User: My target is a Bacillus metalloregulator, a transcription factor of the ArsR/SmtB family.

Target sequence: MKEMYEEITEVLKVLAHPIRLSLVEIMRKKGPTNATTMYGNLQMPQSTISRHLFKLRVAKIITGTRKGLEVFYEITENRTKAILSSLI

Starting minibinder, 93 residues: SREEIKALALSALAELAKFVENSKYISGEAKKEFRELIDKVAKLVKDGAQSVKKSAKQAVDDLHNLANKQKKVREELWMLLMKIAALVEDIFQ

Computed backbone of the complex, before any changes:
Amino acid sequence: MKEMYEEITEVLKVLAHPIRLSLVEIMRKKGPTNATTMYGNLQMPQSTISRHLFKLRVAKIITGTRKGLEVFYEITENRTKAILSSLI
Amino acid sequence: SREEIKALALSALAELAKFVENSKYISGEAKKEFRELIDKVAKLVKDGAQSVKKSAKQAVDDLHNLANKQKKVREELWMLLMKIAALVEDIFQ
């Protein structure tokens, strides 16, 4: 039980950033989303988007799946979708 | 520690350099441009002073611009750049 609270706390900490929330919301609304869309949707430098995508990947909130020449990103952390749908 | 973050950033840059040099989809001219930008980021990372923060971030943006042009391997380059972008930001925080 204490381990479960530590796990969700880390998810919440990673989600507690406007850019990361925006990126995850794109994937929640659209499902699997290609990297070009992720970089283009927020009108921010690509290095900024890259940094936040990396943080989401390391936390295992999202994963990338290769399909041909593209990579599609999607939410893999189950509680993240519920959190977003409750708040947004 | 900051020195550990610098070491990780230099290692990530070496991984990018190795991928670029070994790729058969990146032209010799583009490989030269990647080498120059990678060397620039590495020097700025080693410096680590706040006075070079803007130059370091711009060089990482320039790497993204160059990666965007490499259609066959763009996604692999972006994955390598994600780690570099995060580590460079951590150095200059």
């Amino acid at each position: 039980m204490k381990e479960m609270y530590e796990e969700i706390t880390e998810v919440l900490k990673v989600l507690a950033h406007p850019i990361r929330l925006s990126l995850v919301e794109i994937m929640r609304k659209k499902g699997p989303t290609n990297a070009t869309t992720m970089y283009g949707n927020l009108q921010m430098p690509q290095s900024t988007i890259s940094r936040h995508l990396f943080k989401l990947r390391v936390a295992k909130i999202i994963t990338g799946t290769r399909k041909g020449l593209e990579v599609f990103y999607e939410i893999t952390e189950n509680r993240t979708k519920a959190i977003l749908s409750s708040l947004i | 520690s900051r020195e550990e973050i610098k070491a990780l950033a230099l290692s990530a840059l070496a991984e990018l350099a190795k991928f670029v040099e070994n790729s058969k989809y990146i032209s010799g001219e583009a490989k030269k441009e990647f080498r120059e930008l990678i060397d620039k980021v590495a020097k700025l990372v080693k410096d680590g002073a706040q006075s070079v923060k803007k130059s370091a971030k711009q060089a990482v943006d320039d790497l993204h611009n160059l990666a965007n042009k490499q259609k066959k391997v763009r996604e692999e380059l972006w994955m390598l750049l994600m780690k570099i972008a995060a580590l460079v930001e951590d150095i200059f925080q």

What is the site like?

Reply: It spans a target helix carrying Gln46, Ser47, Ser50, Arg51 and Phe54, a neighbouring helix, and a strand-and-loop region from Arg66 to Tyr73. Binder helices 3 and 4 face it. All structures and outcomes here are computed predictions, untested by experiment. Each binder mutant is built on and compared with the reference, the best design so far.

User: Asn68 in helix 3 hydrogen-bonds to target Gln46. Is N68H expected to keep, gain or lose binding?

Reply: It is predicted to lose much of it. No reliable pose emerges; the ring may fit poorly where the small amide sits.

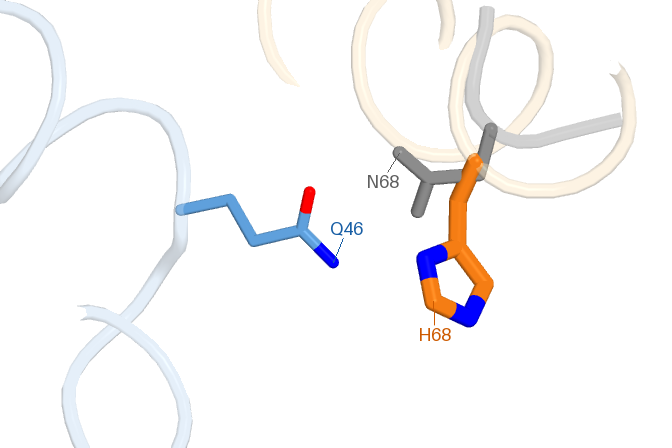
N68H beside target Gln46, with the old side chain gray, the new one orange and target residues blue. The close-ups each come from a single predicted structure, whose polar contacts are dashed; the discussion ignores those that don't recur across predictions.

User: In helix 4, Glu75 rests against target Glu70 and Val71, and Ala86 against Arg51 and Phe54. What happens with E75D plus A86R?

Reply: Predicted binding falls sharply, leaving the pose uncertain. Arginine might crowd or repel target Arg51, but the two mutations are not separated.

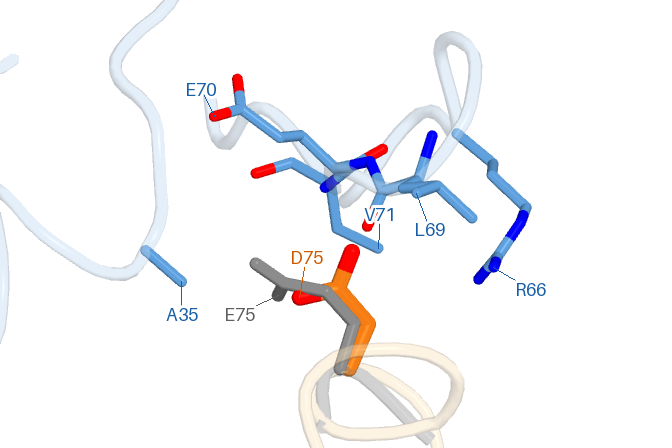
E75D overlaid on the reference pose, near target Arg66, Glu70 and Val71.

User: His64 in helix 3 touches target Gln46 and Ser47 and hydrogen-bonds to Ser50. Might H64Q bind more poorly?

Reply: Yes, far poorer binding is expected, with no dependable pose. Glutamine can hydrogen-bond but probably cannot replace the ring's packing.

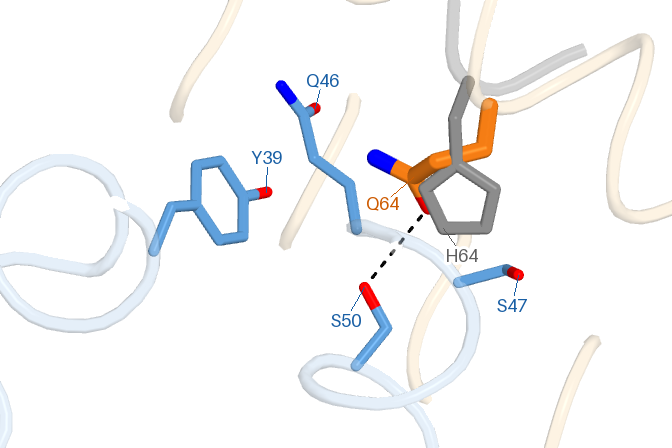
H64Q with target Gln46, Ser47 and Ser50.

User: In helix 4, Arg74 grazes target Thr36 and Glu76 forms a salt bridge with target Arg66. True or false: R74V with E76D would cost binding.

Reply: True, a large loss is predicted. The complex is too uncertain to blame either mutation.

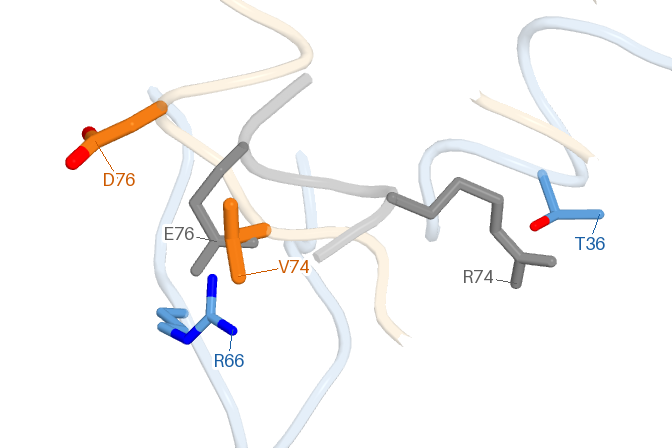
R74V and E76D overlaid on the reference pose, with target Thr36 and Arg66.

User: Returning to Asn68 and its bond to target Gln46, would N68R keep, gain or lose binding?

Reply: A loss is predicted. Arginine keeps that bond, while binder Asn65 and Trp78 gain hydrogen bonds to target Gln46, and binder Glu75 to target Thr36. These contacts don't explain the decline.

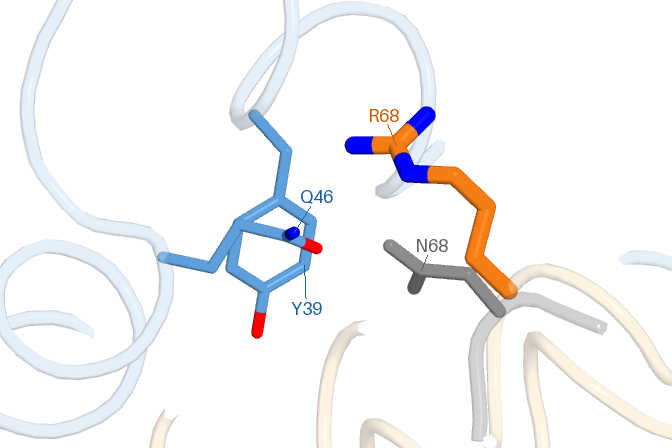
N68R with target Tyr39 and Gln46.

User: Lys83 in helix 4 lies against target Phe54. What does K83Q do?

Reply: Computed binding drops steeply, and the binder has no clear placement. Lysine's long hydrocarbon stretch may suit the aromatic ring better than an amide does.

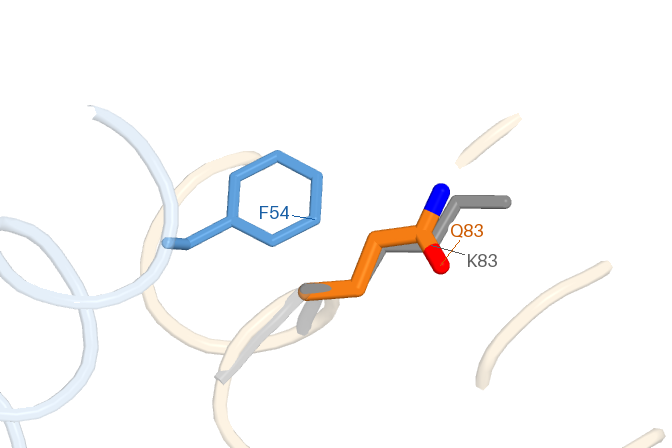
K83Q overlaid on the reference pose, beside target Phe54.

User: Lys71, in a binder loop, makes no lasting target contact. Might K71P bind more poorly?

Reply: No, it is predicted to bind better and becomes the reference. Proline makes no lasting contact either, but may stiffen the loop before helix 4. Binder Ala85 now touches target Ser50, and binder Lys57 approaches the similarly charged target Arg51.

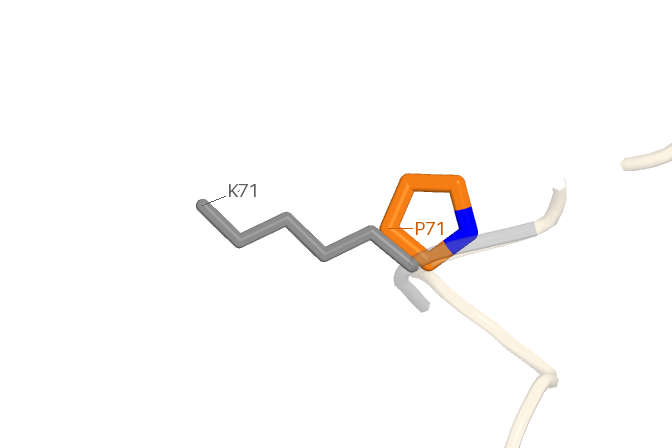
K71P, with no target residue close enough to draw.

User: Glu75 contacts target Glu70 and Val71, and Leu81, also in helix 4, brushes target Ser50. True or false: E75Q with L81D would cost binding.

Reply: True, the predicted loss is large, with no trustworthy pose. Replacing leucine with a charge could disturb helix packing, though neither mutation is isolated.

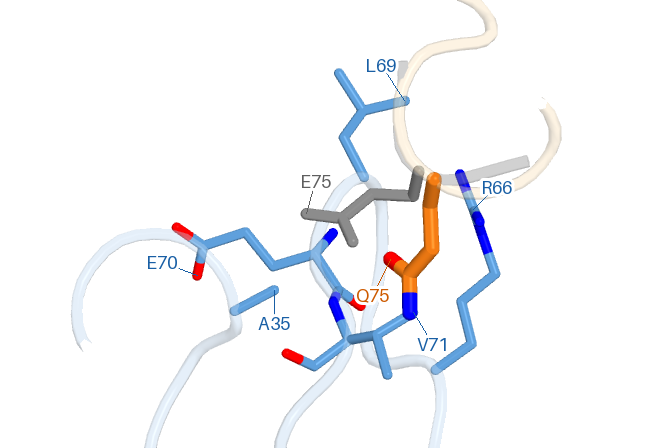
E75Q overlaid on the reference pose, near target Glu70 and Val71.

User: His64 meets target Gln46, Ser47 and Ser50. Should H64Y keep, gain or lose binding?

Reply: It is expected to lose a great deal. Tyrosine retains those partners, but binder Val60 loses its contact with target Ser47, Asp61 its bond to that serine's backbone, and binder Met82 its contact with target Tyr73. The larger ring may push the surfaces apart.

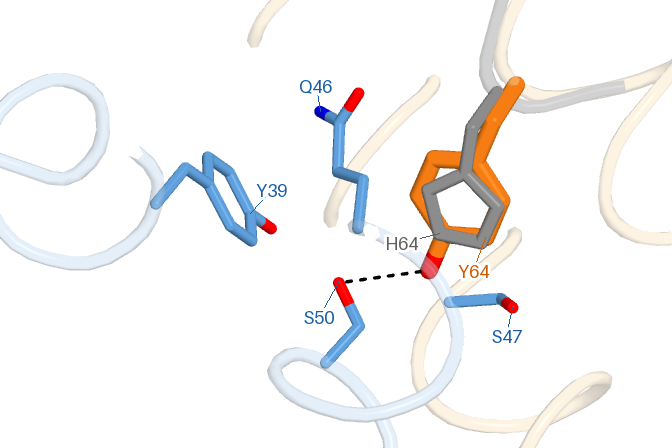
H64Y with target Gln46, Ser47 and Ser50.

User: What if I combine H64S, at that same patch, with E75Y, where glutamate touches target Glu70 and Val71?

Reply: Modelled binding decreases greatly, without a settled pose. Removing the histidine ring may contribute, but this pair alone cannot show that.

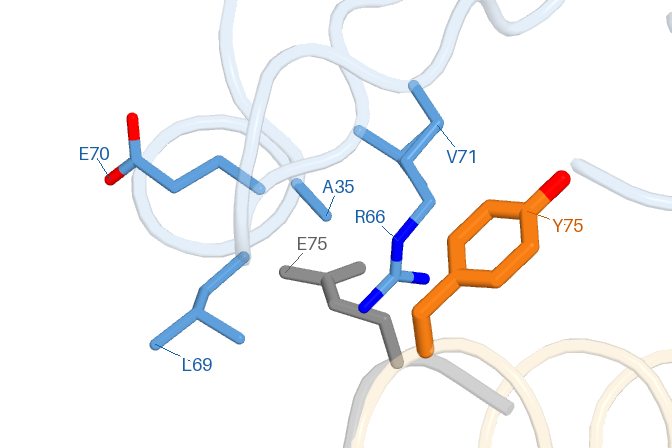
E75Y overlaid on the reference pose, near target Glu70 and Val71.

User: Ile91 in helix 4 has no consistent target contact. Might I91V weaken binding?

Reply: No, better binding is predicted, so it joins K71P in the reference. Valine also stays off the target, and binder Glu89 loses a salt bridge to target Arg51. The contacts leave the gain unexplained.

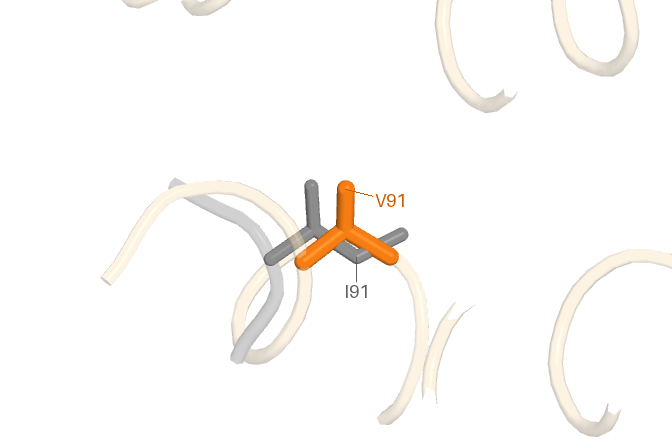
I91V, with no target residue within drawing range.

User: Asp61 in helix 3 hydrogen-bonds to target Ser47's side chain and backbone. Ala85 in helix 4 nestles against target Ser47, Ser50 and Arg51. True or false: D61E with A85L would cost binding.

Reply: True, and heavily, in the prediction. No reliable pose remains; either larger side chain might overfill the space around target Ser47.

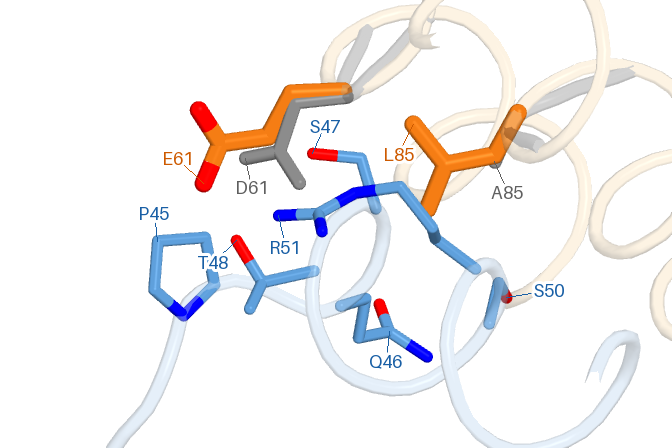
A85L and D61E overlaid on the reference pose, with target Ser47, Ser50 and Arg51.

User: Would H64S alone, replacing the ring bonded to target Ser50, keep, gain or lose binding?

Reply: A large loss is expected even without E75Y. The pose is uncertain, but serine is probably too short to fill histidine's place.

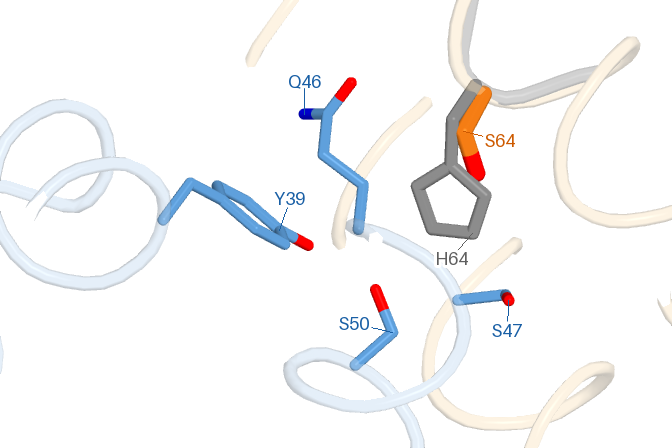
H64S overlaid on the reference pose, with target Gln46, Ser47 and Ser50.

User: N68E replaces the amide bonded to target Gln46. What happens to binding?

Reply: It is predicted to fall sharply, with no convincing pose. Histidine, arginine and glutamate all trail asparagine, suggesting that a small neutral amide fits best.

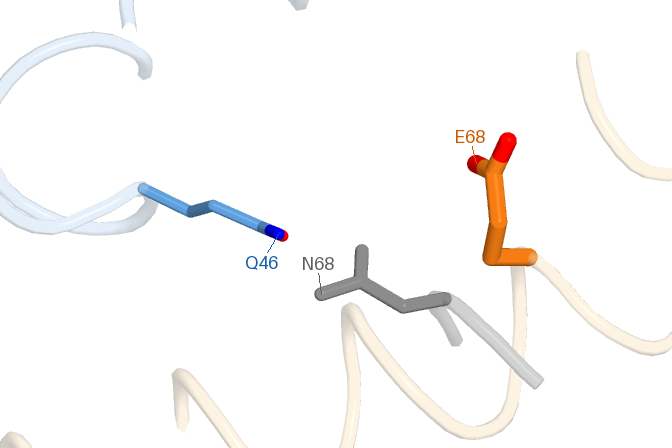
N68E beside target Gln46.

User: Lys57 in helix 3 sits near target Arg51, another positive charge. Might K57Y bind more poorly?

Reply: Yes, poorer binding is expected. Tyrosine only skims target Ser47, and binder Ala85 loses contact with that serine. This may outweigh the salt bridges binder Glu89 gains with target Arg51 and Lys55.

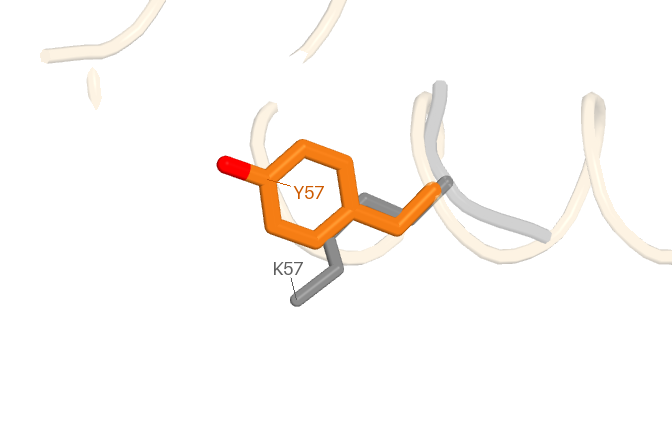
K57Y, with no target residue near enough to draw.

User: Asp61 makes its hydrogen bonds to target Ser47. True or false: D61Y would cost binding.

Reply: True, the computed loss is large. Tyrosine leans on target Pro45 instead, and binder Val60 and Ala85 also leave Ser47. A new salt bridge from binder Asp90 to target Lys55 apparently cannot replace that anchoring.

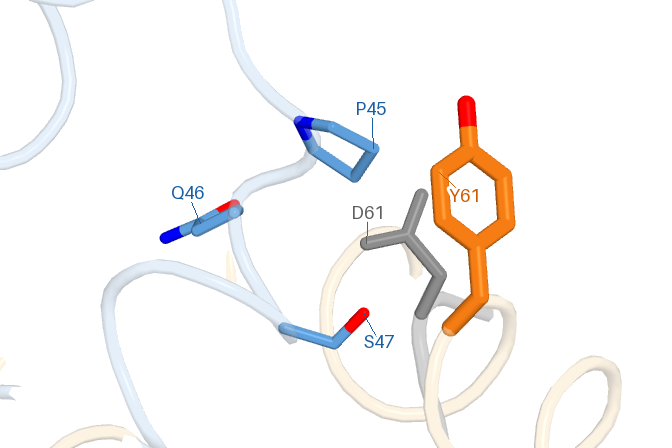
D61Y with target Pro45, Gln46 and Ser47.

User: Glu75 lies against target Glu70 and Val71. Is E75A likely to keep, gain or lose binding?

Reply: Predicted binding stays about the same, and the reference is unchanged. Alanine touches target Arg66 instead, suggesting that glutamate contributes little overall.

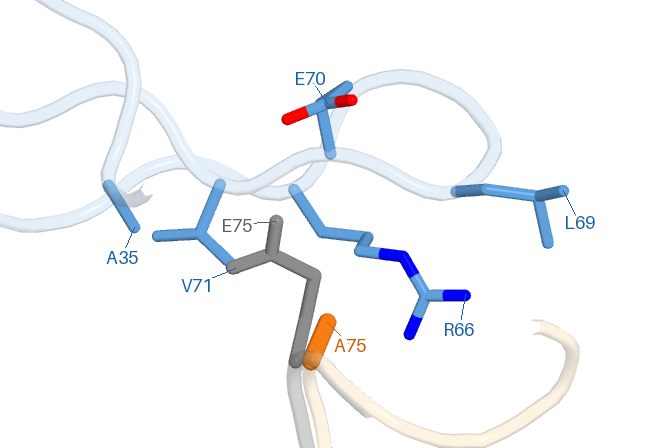
E75A with target Arg66, Glu70 and Val71.

User: What happens if E75W replaces that glutamate while L81Y replaces the leucine brushing target Ser50?

Reply: Predicted binding decreases greatly, and the placement is unclear. Either aromatic side chain could be too bulky.

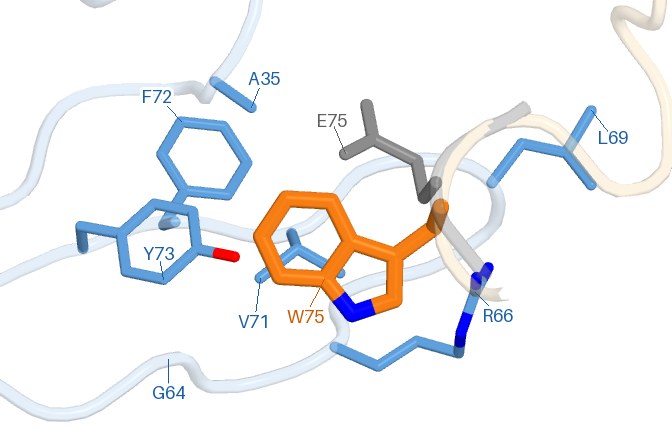
E75W overlaid on the reference pose, near target Arg66, Val71 and Tyr73.

User: Glu75 touches target Glu70 and Val71, and Glu76 pairs with target Arg66. Might E75D with E76L bind more poorly?

Reply: No, better binding is expected, and this becomes the reference. Asp75 keeps the old contacts and hydrogen-bonds to target Asn34 and the Val71 backbone. Leu76 trades the salt bridge for packing against target Arg66 and Leu69. Binder Tyr25 also reaches Leu69, binder His64 adds packing against target Ser50, and binder Asn65 bonds to target Gln46.

Short polar bonds beside hydrophobic packing may suit this region, though neither mutation earns sole credit. Since E75D is tolerated here, A86R looks the likelier cause of their joint loss.

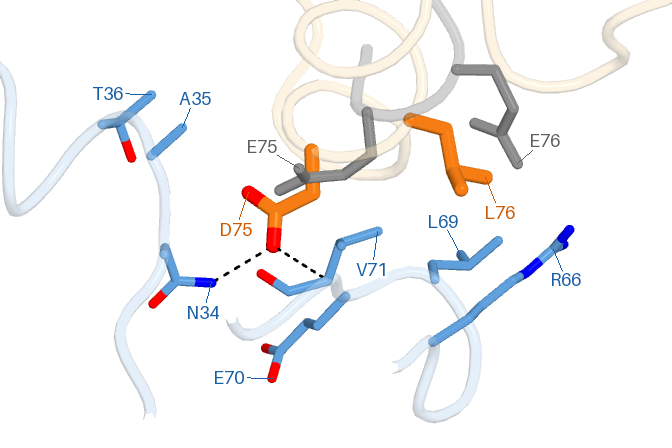
E75D and E76L with target Asn34, Arg66, Leu69 and Val71.

User: Which design is best overall?

Reply: The one carrying K71P, E75D, E76L and I91V, which is predicted to bind far better than the start.

Its sequence: SREEIKALALSALAELAKFVENSKYISGEAKKEFRELIDKVAKLVKDGAQSVKKSAKQAVDDLHNLANKQPKVRDLLWMLLMKIAALVEDVFQ

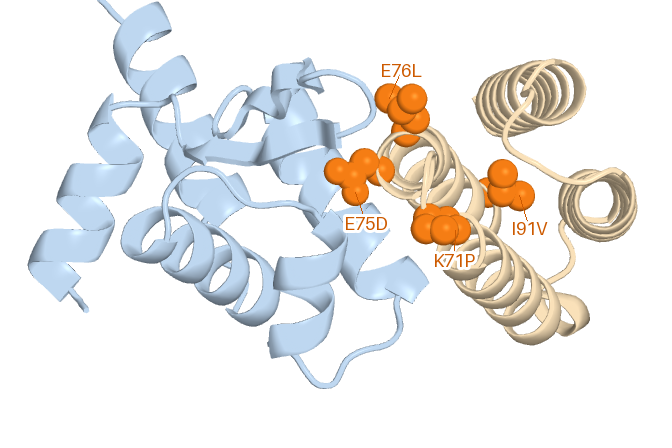
The final complex, with the target pale blue, the binder pale orange and side chains that differ from the start as orange spheres.

User: What does this target want from a binder?

Reply: Against target Gln46, Ser47 and Ser50, the predictions favor closely fitted polar side chains: binder Asp61, His64 and Asn68. In helix 4, Trp78 and Met82 supply broad hydrophobic packing, though neither is varied, and Lys83 is preferred to glutamine against target Phe54. Toward the target's strands, they favor a short acid at binder position 75 together with leucine at 76. Away from the contacts, they favor binder Pro71 and Val91.

They argue against resizing the polar trio, or assuming that extra salt bridges and hydrogen bonds mean improvement. More tentatively, since the evidence comes from paired mutations, they favor keeping binder Ala85 and Ala86 small and avoiding charge or aromatic bulk at Leu81.